Side-chain substitutions in a minibinder against an Asticcacaulis nucleotidyltransferase family protein

The target was a nucleotidyltransferase family protein from Asticcacaulis, possibly a single domain of it. Its binding site was a largely nonpolar surface formed by helices and loops, with a small contribution from a strand. All structures and binding effects described here were computed, and only experiment could confirm them.

Target sequence: MTQALLRTFDFLSEVMPREPAWRVIGSAALWLSGVPVVPLPADVDVVAPFEVIEGVRKALQVSLPVASRPDERFRSHPFFQYKPDGGVVIDFMGDLEVFSGEWSCLHFESCVSIGEIFVPDLHEQVTIMRRFGRPKDLQRIETVQVFLSDSSFG

Starting minibinder, 69 residues: GRRRRELLEQLQQVYREHPNPTIARYLRFVELYEEAAAASGLSEAEKDEDVEVFTLFFLEQARRYAREQ

This is the structural model for those sequences.
Amino acid sequence: MTQALLRTFDFLSEVMPREPAWRVIGSAALWLSGVPVVPLPADVDVVAPFEVIEGVRKALQVSLPVASRPDERFRSHPFFQYKPDGGVVIDFMGDLEVFSGEWSCLHFESCVSIGEIFVPDLHEQVTIMRRFGRPKDLQRIETVQVFLSDSSFG
Amino acid sequence: GRRRRELLEQLQQVYREHPNPTIARYLRFVELYEEAAAASGLSEAEKDEDVEVFTLFFLEQARRYAREQ
């Protein structure tokens, strides 16, 4: 429910750097931006440089798995999941790379502060979803574009 | 109940004082979430509490946005 999601954002504000070197992306970032994401996001995706994510991993005392499965579209170093008490699962992704004909690192051009959480602006979030290119990302783009173009929502 | 409606009224007031697309999106999202919660299997008390927390969050974001203008 909403409380678990908000507890997760509070946890992130406590463990992540004060500097805007990191971003929440995906459905949680859309939610924070006021785009209708229903049902609520089941996880929170966090992207940052290796040094930031590795520092958080050590502070949380999370061990990395001995073996990892390759993903065809995404790779990051380090990658780990953490579920804060009373929250939802967080995916921590260091130096996230996306495959689209070749591997390339995800860099951010924008930063919007929502509380103590940093997200890309909506235009950049759409660009990221298009780059990810999964069927769910493409469906999400359509929802965002309909929502933003409907100035008669009120 | 009453707390939920009071928070929604406050959000509507922020929009009236500071009409802009960002606050309109927050208000619309609260309205849509209220509808989604009504269709859930939650008890009435659970629905009220959850929608209150949701609405308060976006009310706070709307107030912050309005101050920064």
């Amino acid at each position: 429910m909403t409380q678990a999601l908000l507890r997760t954002f509070d946890f992130l504000s406590e463990v992540m750097p004060r500097e805007p070197a990191w971003r929440v992306i995906g459905s949680a970032a859309l939610w924070l931006s006021g785009v209708p994401v229903v049902p609520l996001p089941a996880d929170v995706d966090v992207v940052a440089p290796f040094e930031v994510i590795e520092g958080v991993r050590k502070a949380l005392q999370v061990s990395l798995p001995v073996a990892s499965r390759p993903d065809e579209r995404f790779r990051s170093h380090p990658f780990f999941q953490y579920k804060p008490d009373g929250g939802v699962v967080i995916d921590f992704m260091g130096d996230l790379e996306v495959f689209s004909g070749e591997w390339s690192c995800l860099h951010f051009e924008s930063c919007v502060s929502i509380g103590e959480i940093f997200v890309p602006d909506l235009h950049e979030q759409v660009t990221i979803m298009r780059r990810f290119g999964r069927p769910k990302d493409l469906q999400r783009i359509e929802t965002v574009q309909v929502f933003l173009s409907d100035s008669s929502f009120g | 109940g009453r707390r939920r409606r009071e928070l929604l009224e406050q959000l509507q007031q922020v929009y009236r004082e500071h009409p802009n697309p960002t606050i309109a999106r927050y208000l619309r999202f609260v309205e849509l979430y209220e509808e989604a919660a009504a269709a859930s299997g939650l008890s009435e008390a659970e629905k009220d509490e959850d929608v209150e927390v949701f609405t308060l969050f976006f009310l706070e974001q709307a107030r912050r946005y309005a101050r920064e203008q």

The starting binder engaged the site mainly through its second and third helices. In helix 2, Phe29 covered target Trp31 and the Gly34–Pro36 loop, while Tyr33 hydrogen-bonded to target Thr2. In helix 3, Asp50 also bonded to Thr2, and Phe54, Phe57 and Phe58 gathered around target Trp31. Each variant was built on, and compared with, the best design so far, termed the template. All substitutions refer to the binder.

The combination F29S, Y33R and F58Y was predicted to diminish binding greatly. No reliable pose emerged, so the new contacts could not be read. Serine removed the ring that had covered target Trp31 and its neighbouring loop, arginine put a charge where Tyr33 had met Thr2 and Leu40, and position 58 gained a hydroxyl near Trp31. Loss of aromatic surface on helix 2 was a plausible cause.

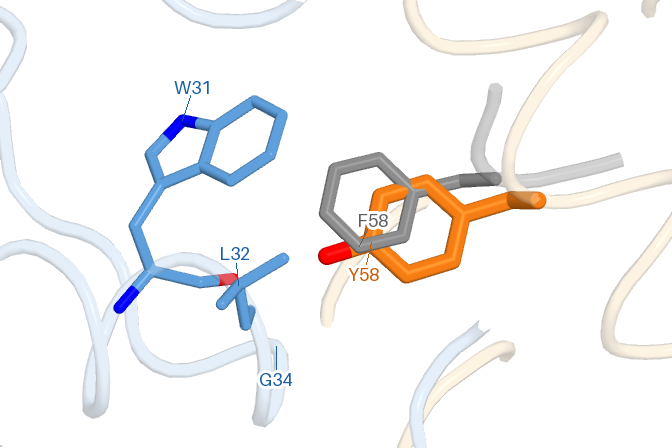
F58Y, overlaid on the earlier pose near target Trp31, Leu32 and Gly34, with the old side chain in gray, the new in orange and target residues in blue. In every panel, a dashed line is a polar contact in that particular model; some don't hold up in repeat predictions, and the text doesn't count them.

With D50A and F54Y, both in helix 3, the modelled interaction became much stronger, and this variant became the template. The binder shifted: Ala50 lay against target Leu40 instead of contacting Met1 and Thr2 as aspartate had, while Tyr54 kept Trp31 but left Thr2. Binder Arg25 and Phe29 now reached target Phe153, and Tyr33 and Leu42 settled along the Pro36–Pro39 loop. Removing a carboxylate may have allowed a closer nonpolar fit, although neither substitution was tested alone.

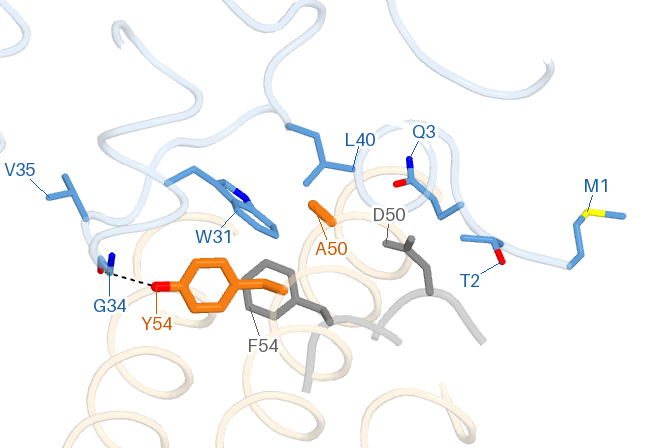
D50A and F54Y with target Met1, Thr2, Gln3, Trp31, Gly34, Val35 and Leu40.

Introducing Y33S, L42V and A50E was predicted to impair binding severely, leaving no dependable pose. In the template, Tyr33 had spanned target Trp31 and Pro36–Val38 and hydrogen-bonded to the Val37 backbone, a reach that serine lacks. Valine shortened the binder loop residue that rested on Val38 and Pro39, and glutamate returned an acid to the position facing Leu40. Any of these could have contributed.

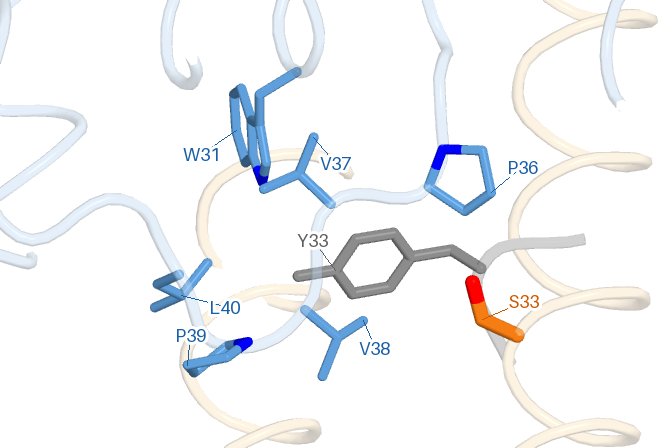
Y33S, overlaid on the earlier pose beside target Trp31 and Pro36–Leu40.

The pair L32E and L42F was predicted to be very harmful. Binder Leu32 had lain against target Phe147 and Phe153, and Leu42 against Val38 and Pro39, but neither replacement held a lasting contact. The pose moved, and Arg25 and Arg28 also lost Phe153. A carboxylate was probably a poor partner for the aromatic rings, while phenylalanine may have fitted the loop badly.

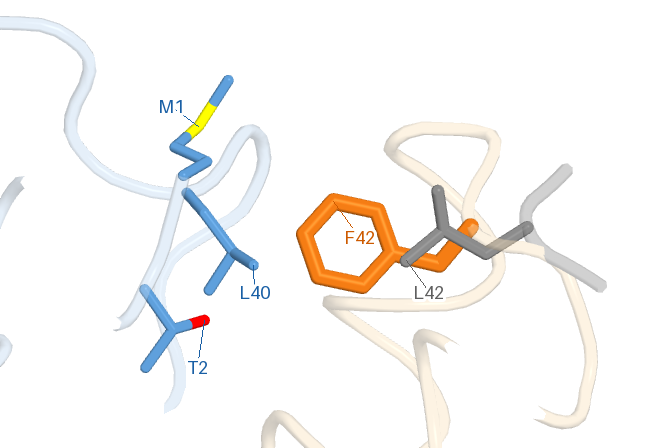
L42F near target Met1, Thr2 and Leu40, with the old binder overlaid on the new pose.

For R25Q, L32Y and Q61R, the modelled interaction was weaker. The binder adopted a different pose, in which none of these positions consistently met the target. Positions 25 and 32 lost target Phe153, the latter also Phe147, and position 61 in helix 3 lost its hydrogen bond to the Gly115 backbone. The rearrangement obscured which substitution mattered most.

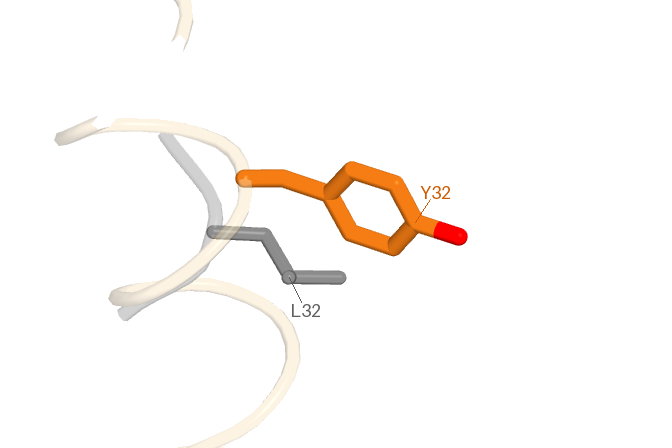
L32Y, with the old binder overlaid on the new pose and no target residue near enough to draw.

Together, F29Y, Y54F and F58W were predicted to improve binding, and were carried forward in a new template. Tyr29 retained target Gly34 and Phe153 and exchanged Ser33 for Phe147. The restored Phe54 touched Gly34 as well as Trp31, and Trp58 rested on target Leu32 and Gly34, whereas phenylalanine had only grazed the surface. Glycine leaves its backbone exposed to flat rings, so broader aromatic coverage could explain the gain. The reversion at 54 also suggested that the earlier improvement had not depended on its hydroxyl.

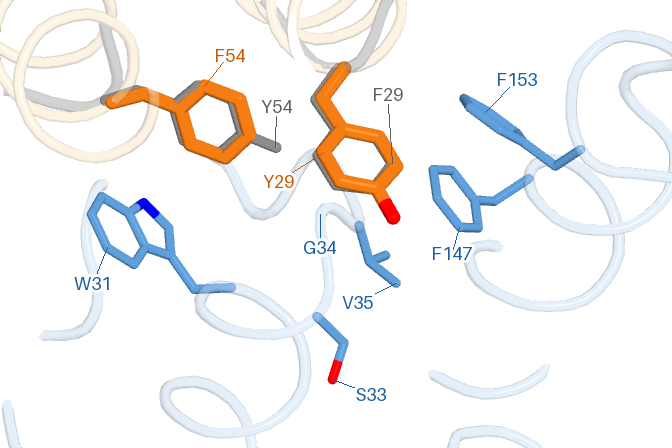
F29Y and Y54F with target Trp31, Ser33, Gly34, Val35, Phe147 and Phe153.

The substitutions L32I and Q61E were predicted to be harmless but brought no gain, so the template was kept. Isoleucine preserved the nonpolar contact with target Phe147 and traded Phe153 for Pro36. Glutamate, which like glutamine can accept a hydrogen bond, maintained the link to the Gly115 backbone.

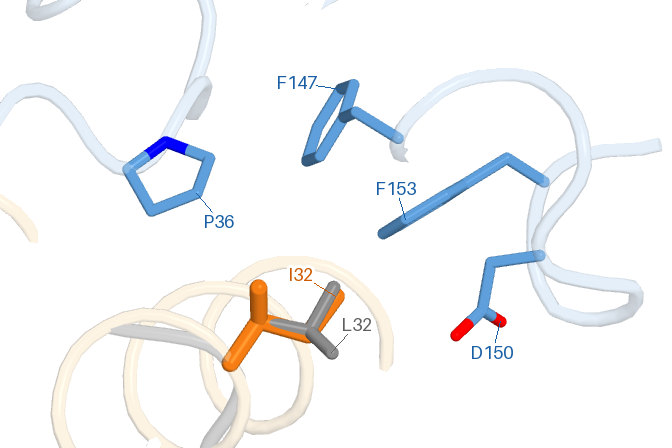
L32I among target Pro36, Phe147, Asp150 and Phe153.

In helix 3, E49N, V53H and F57I were predicted to diminish binding sharply. The complex could not be modelled with confidence. Glu49 had only brushed target Gln3, but Val53 had nestled among Gln3, Leu6, Trp31 and Leu40, and Phe57 among Leu6, Trp31, Leu32 and Ile114. A larger, polar histidine and a smaller isoleucine probably both matched this hydrophobic patch poorly.

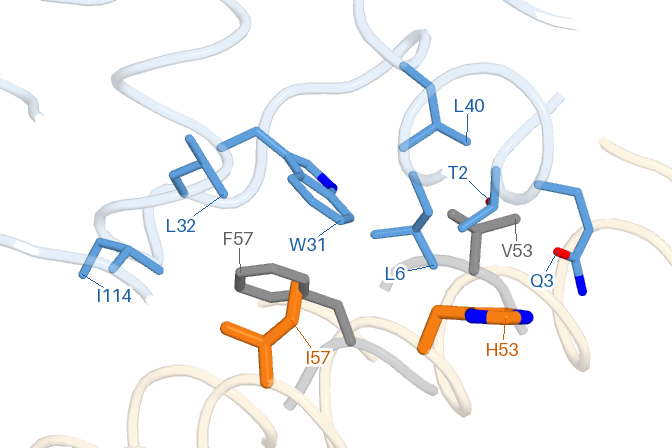
V53H and F57I with target Thr2, Gln3, Leu6, Trp31, Leu32, Leu40 and Ile114.

When A37M, L42N and V53P were combined, the modelled interaction weakened greatly. Met37 in helix 2 made fuller contact with target Val38 than alanine had, but Asn42 let go of Val38 and Pro39. Pro53 touched Thr2 and Leu6, giving up Gln3, Trp31 and Leu40, and may also have distorted helix 3, since proline lacks a backbone NH. Binder Arg28 additionally lost its salt bridge to target Asp150.

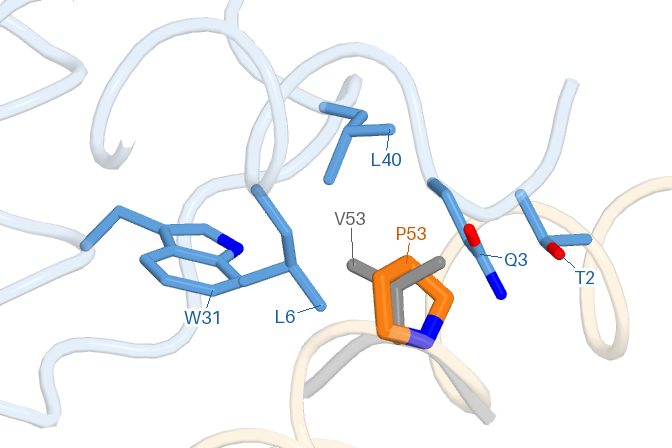
V53P beside target Thr2, Gln3, Leu6, Trp31 and Leu40.

Pairing Y33R with L42Y was predicted to impair binding markedly. Arg33 kept target Pro36 and the hydrogen bond to the Val37 backbone, but lost the tyrosine's nonpolar contacts with Val37 and Val38. Tyr42 still met Val38 and Pro39, while Ala50 lost Leu40 and Arg28 lost Asp150 and Ser152. The hydrogen bond alone seemed insufficient, although the bulkier residue at 42 could also have unsettled the fit.

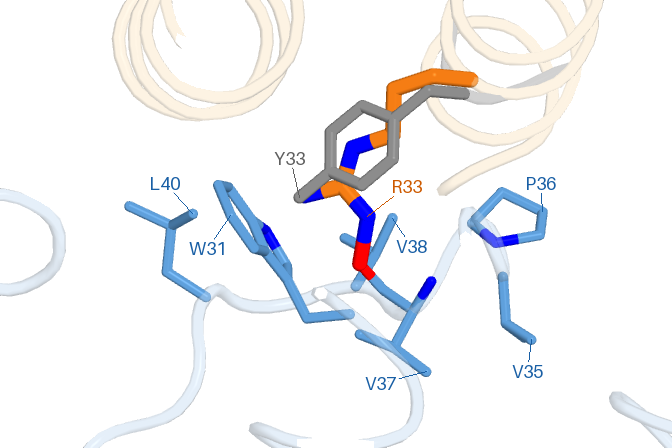
Y33R against target Trp31, Val35–Val38 and Leu40.

A45E with W58Q left predicted binding essentially unchanged and was not adopted. Position 45, early in helix 3, stayed clear of the target with either residue. Gln58 gave up the tryptophan's contacts with target Leu32 and Gly34, while binder Tyr33 gained Trp31. The large ring at 58 therefore appeared dispensable, despite having arrived in an improved variant.

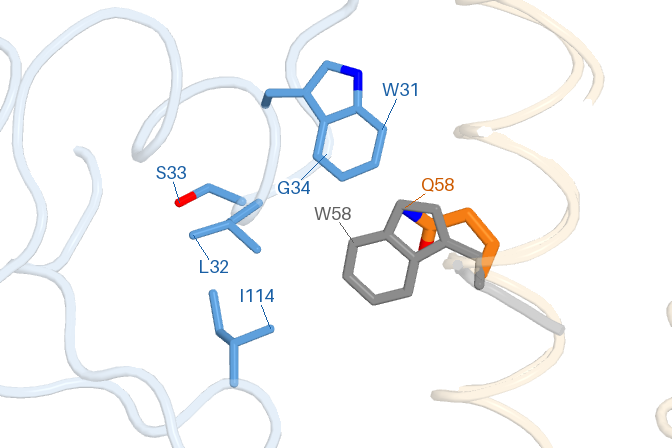
W58Q near target Trp31–Gly34 and Ile114.

The helix 2 substitutions R28K, Y29A and A36V were predicted to be strongly harmful. All three positions disengaged: 28 from target Asp150, Ser152 and Phe153, 29 from Gly34, Phe147 and Phe153, and 36 from Pro36. Because lysine conserved the charge, removal of the Tyr29 ring was the likelier cause, echoing the variant containing F29S. Crowding by the branched valine could not be excluded.

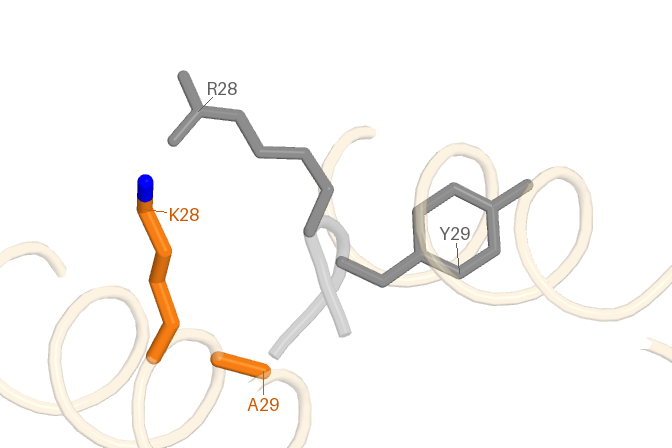
R28K and Y29A, with the old binder overlaid on the new pose and no target residue within drawing range.

With L32M, L42G and R64L, binding was predicted to diminish. Met32 left target Phe147 and Phe153 and merely skimmed Ser151. Gly42, lacking a side chain, kept only a faint contact with Val38, and Leu64 in helix 3 lost arginine's marginal approach to Gly115 and Glu116. Binder Trp58 also detached, consistent with a general loosening of the interface.

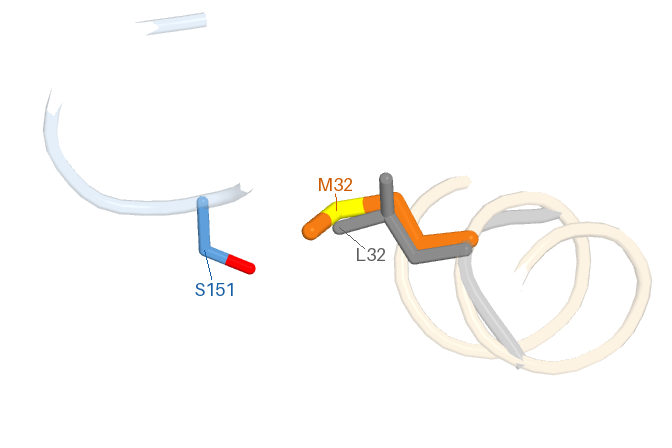
L32M near target Ser151, with the old binder overlaid on the new pose.

R28L and W58Y were predicted to be neutral, and the template was retained. Leu28 forfeited the salt bridge to target Asp150 but lay against Ser151 and Phe153. Tyr58 stayed on Gly34 and hydrogen-bonded to the backbone of target Leu32 and Gly34. Either these exchanges balanced or, more simply, neither position contributed much. This tolerance also made F58Y an unlikely culprit in the first variant.

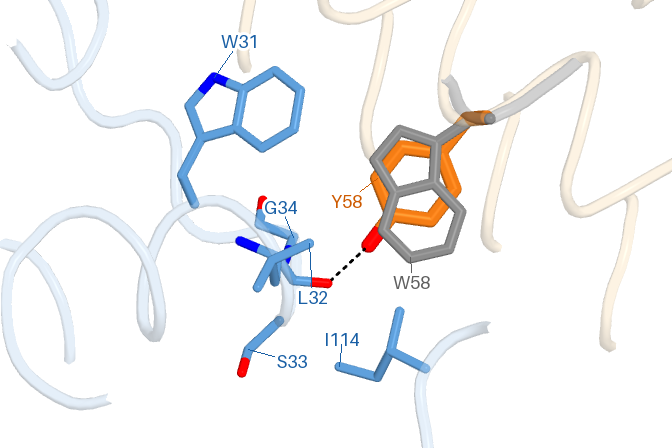
W58Y alongside target Trp31–Gly34 and Ile114.

The set A36L, A50L and L56G was predicted to weaken the interaction substantially. Leu36 still touched target Pro36, and Leu50 added Val38 and Pro39 to Leu40, yet binder Tyr33 lost its nonpolar contact with Val37 and Leu42 lost Pro39. The larger side chains may thus have displaced their neighbours. Gly56 also abandoned target Leu6 and could have destabilised helix 3.

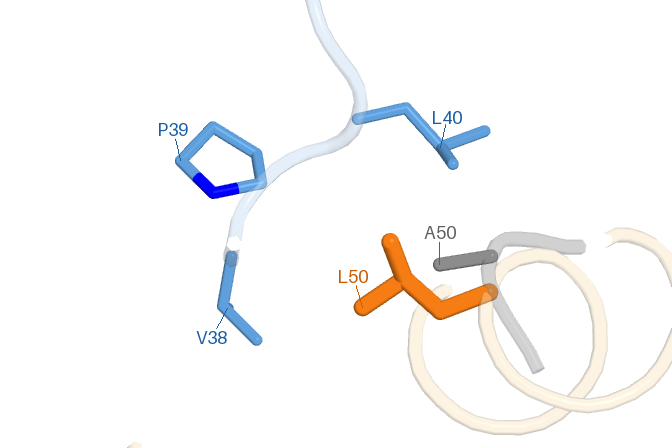
A50L facing target Val38, Pro39 and Leu40.

Combining R28I and L32H made no appreciable difference to predicted binding, so the template stood. Ile28 lost the salt bridge and only glanced against target Gly154, while His32 left Phe147 and Phe153 for Asp150. Binder Arg25 and Tyr29 also lost Phe153. The contacts did not explain why this was tolerated, but they showed that nonpolar character at 32 was not a strict requirement.

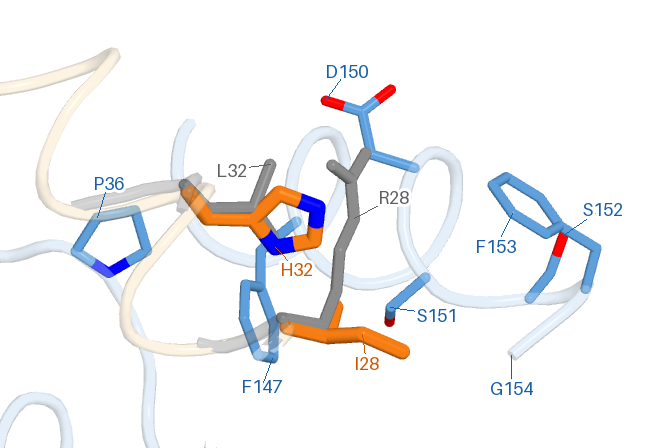
R28I and L32H with target Pro36, Phe147 and Asp150–Gly154.

The best design overall was the template established by F29Y, Y54F and F58W. Its net differences from the start were F29Y, D50A and F58W. It was predicted to bind far more strongly than the starting design, through a confidently modelled interface.

Final sequence: GRRRRELLEQLQQVYREHPNPTIARYLRYVELYEEAAAASGLSEAEKDEAVEVFTLFWLEQARRYAREQ

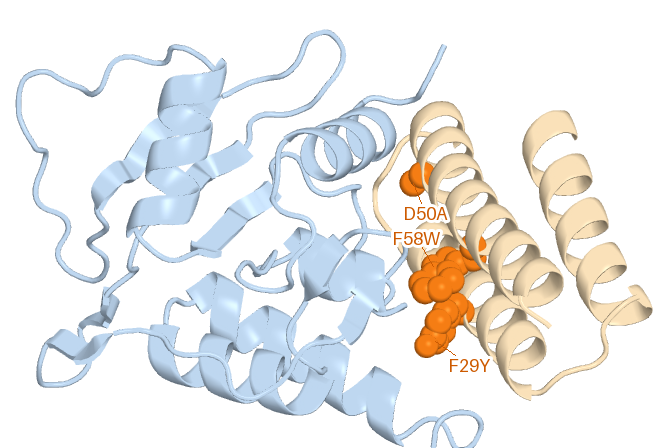
The whole final complex, with the target pale blue, the binder pale orange and side chains that differ from the start shown as orange spheres.

For this target, the predictions favoured a mainly hydrophobic interface spread over two helices, although substitutions were always made in groups and individual roles remain inferences. Helix 3 was best served by compact Val53 and aromatic Phe54 and Phe57 around target Trp31, with Leu56 on Leu6 and a small, uncharged residue at 50 beside Leu40. Helix 2 favoured an aromatic ring at 29 over Gly34, tyrosine at 33 along Pro36–Val38, and alanine at 36. Leucine at 42 suited Val38 and Pro39, and every variant replacing it fared worse.

Positions 28, 45 and 58 were permissive, position 61 accepted glutamine or glutamate, and 32 accepted leucine, isoleucine or histidine, though variants with glutamate, tyrosine or methionine there fared worse. The predictions argued against shrinking the rings at 29, 33 or 57, placing arginine at 33 or an acid at 50, enlarging the alanines at 36 and 50, and introducing histidine at 53 or proline or glycine within helix 3.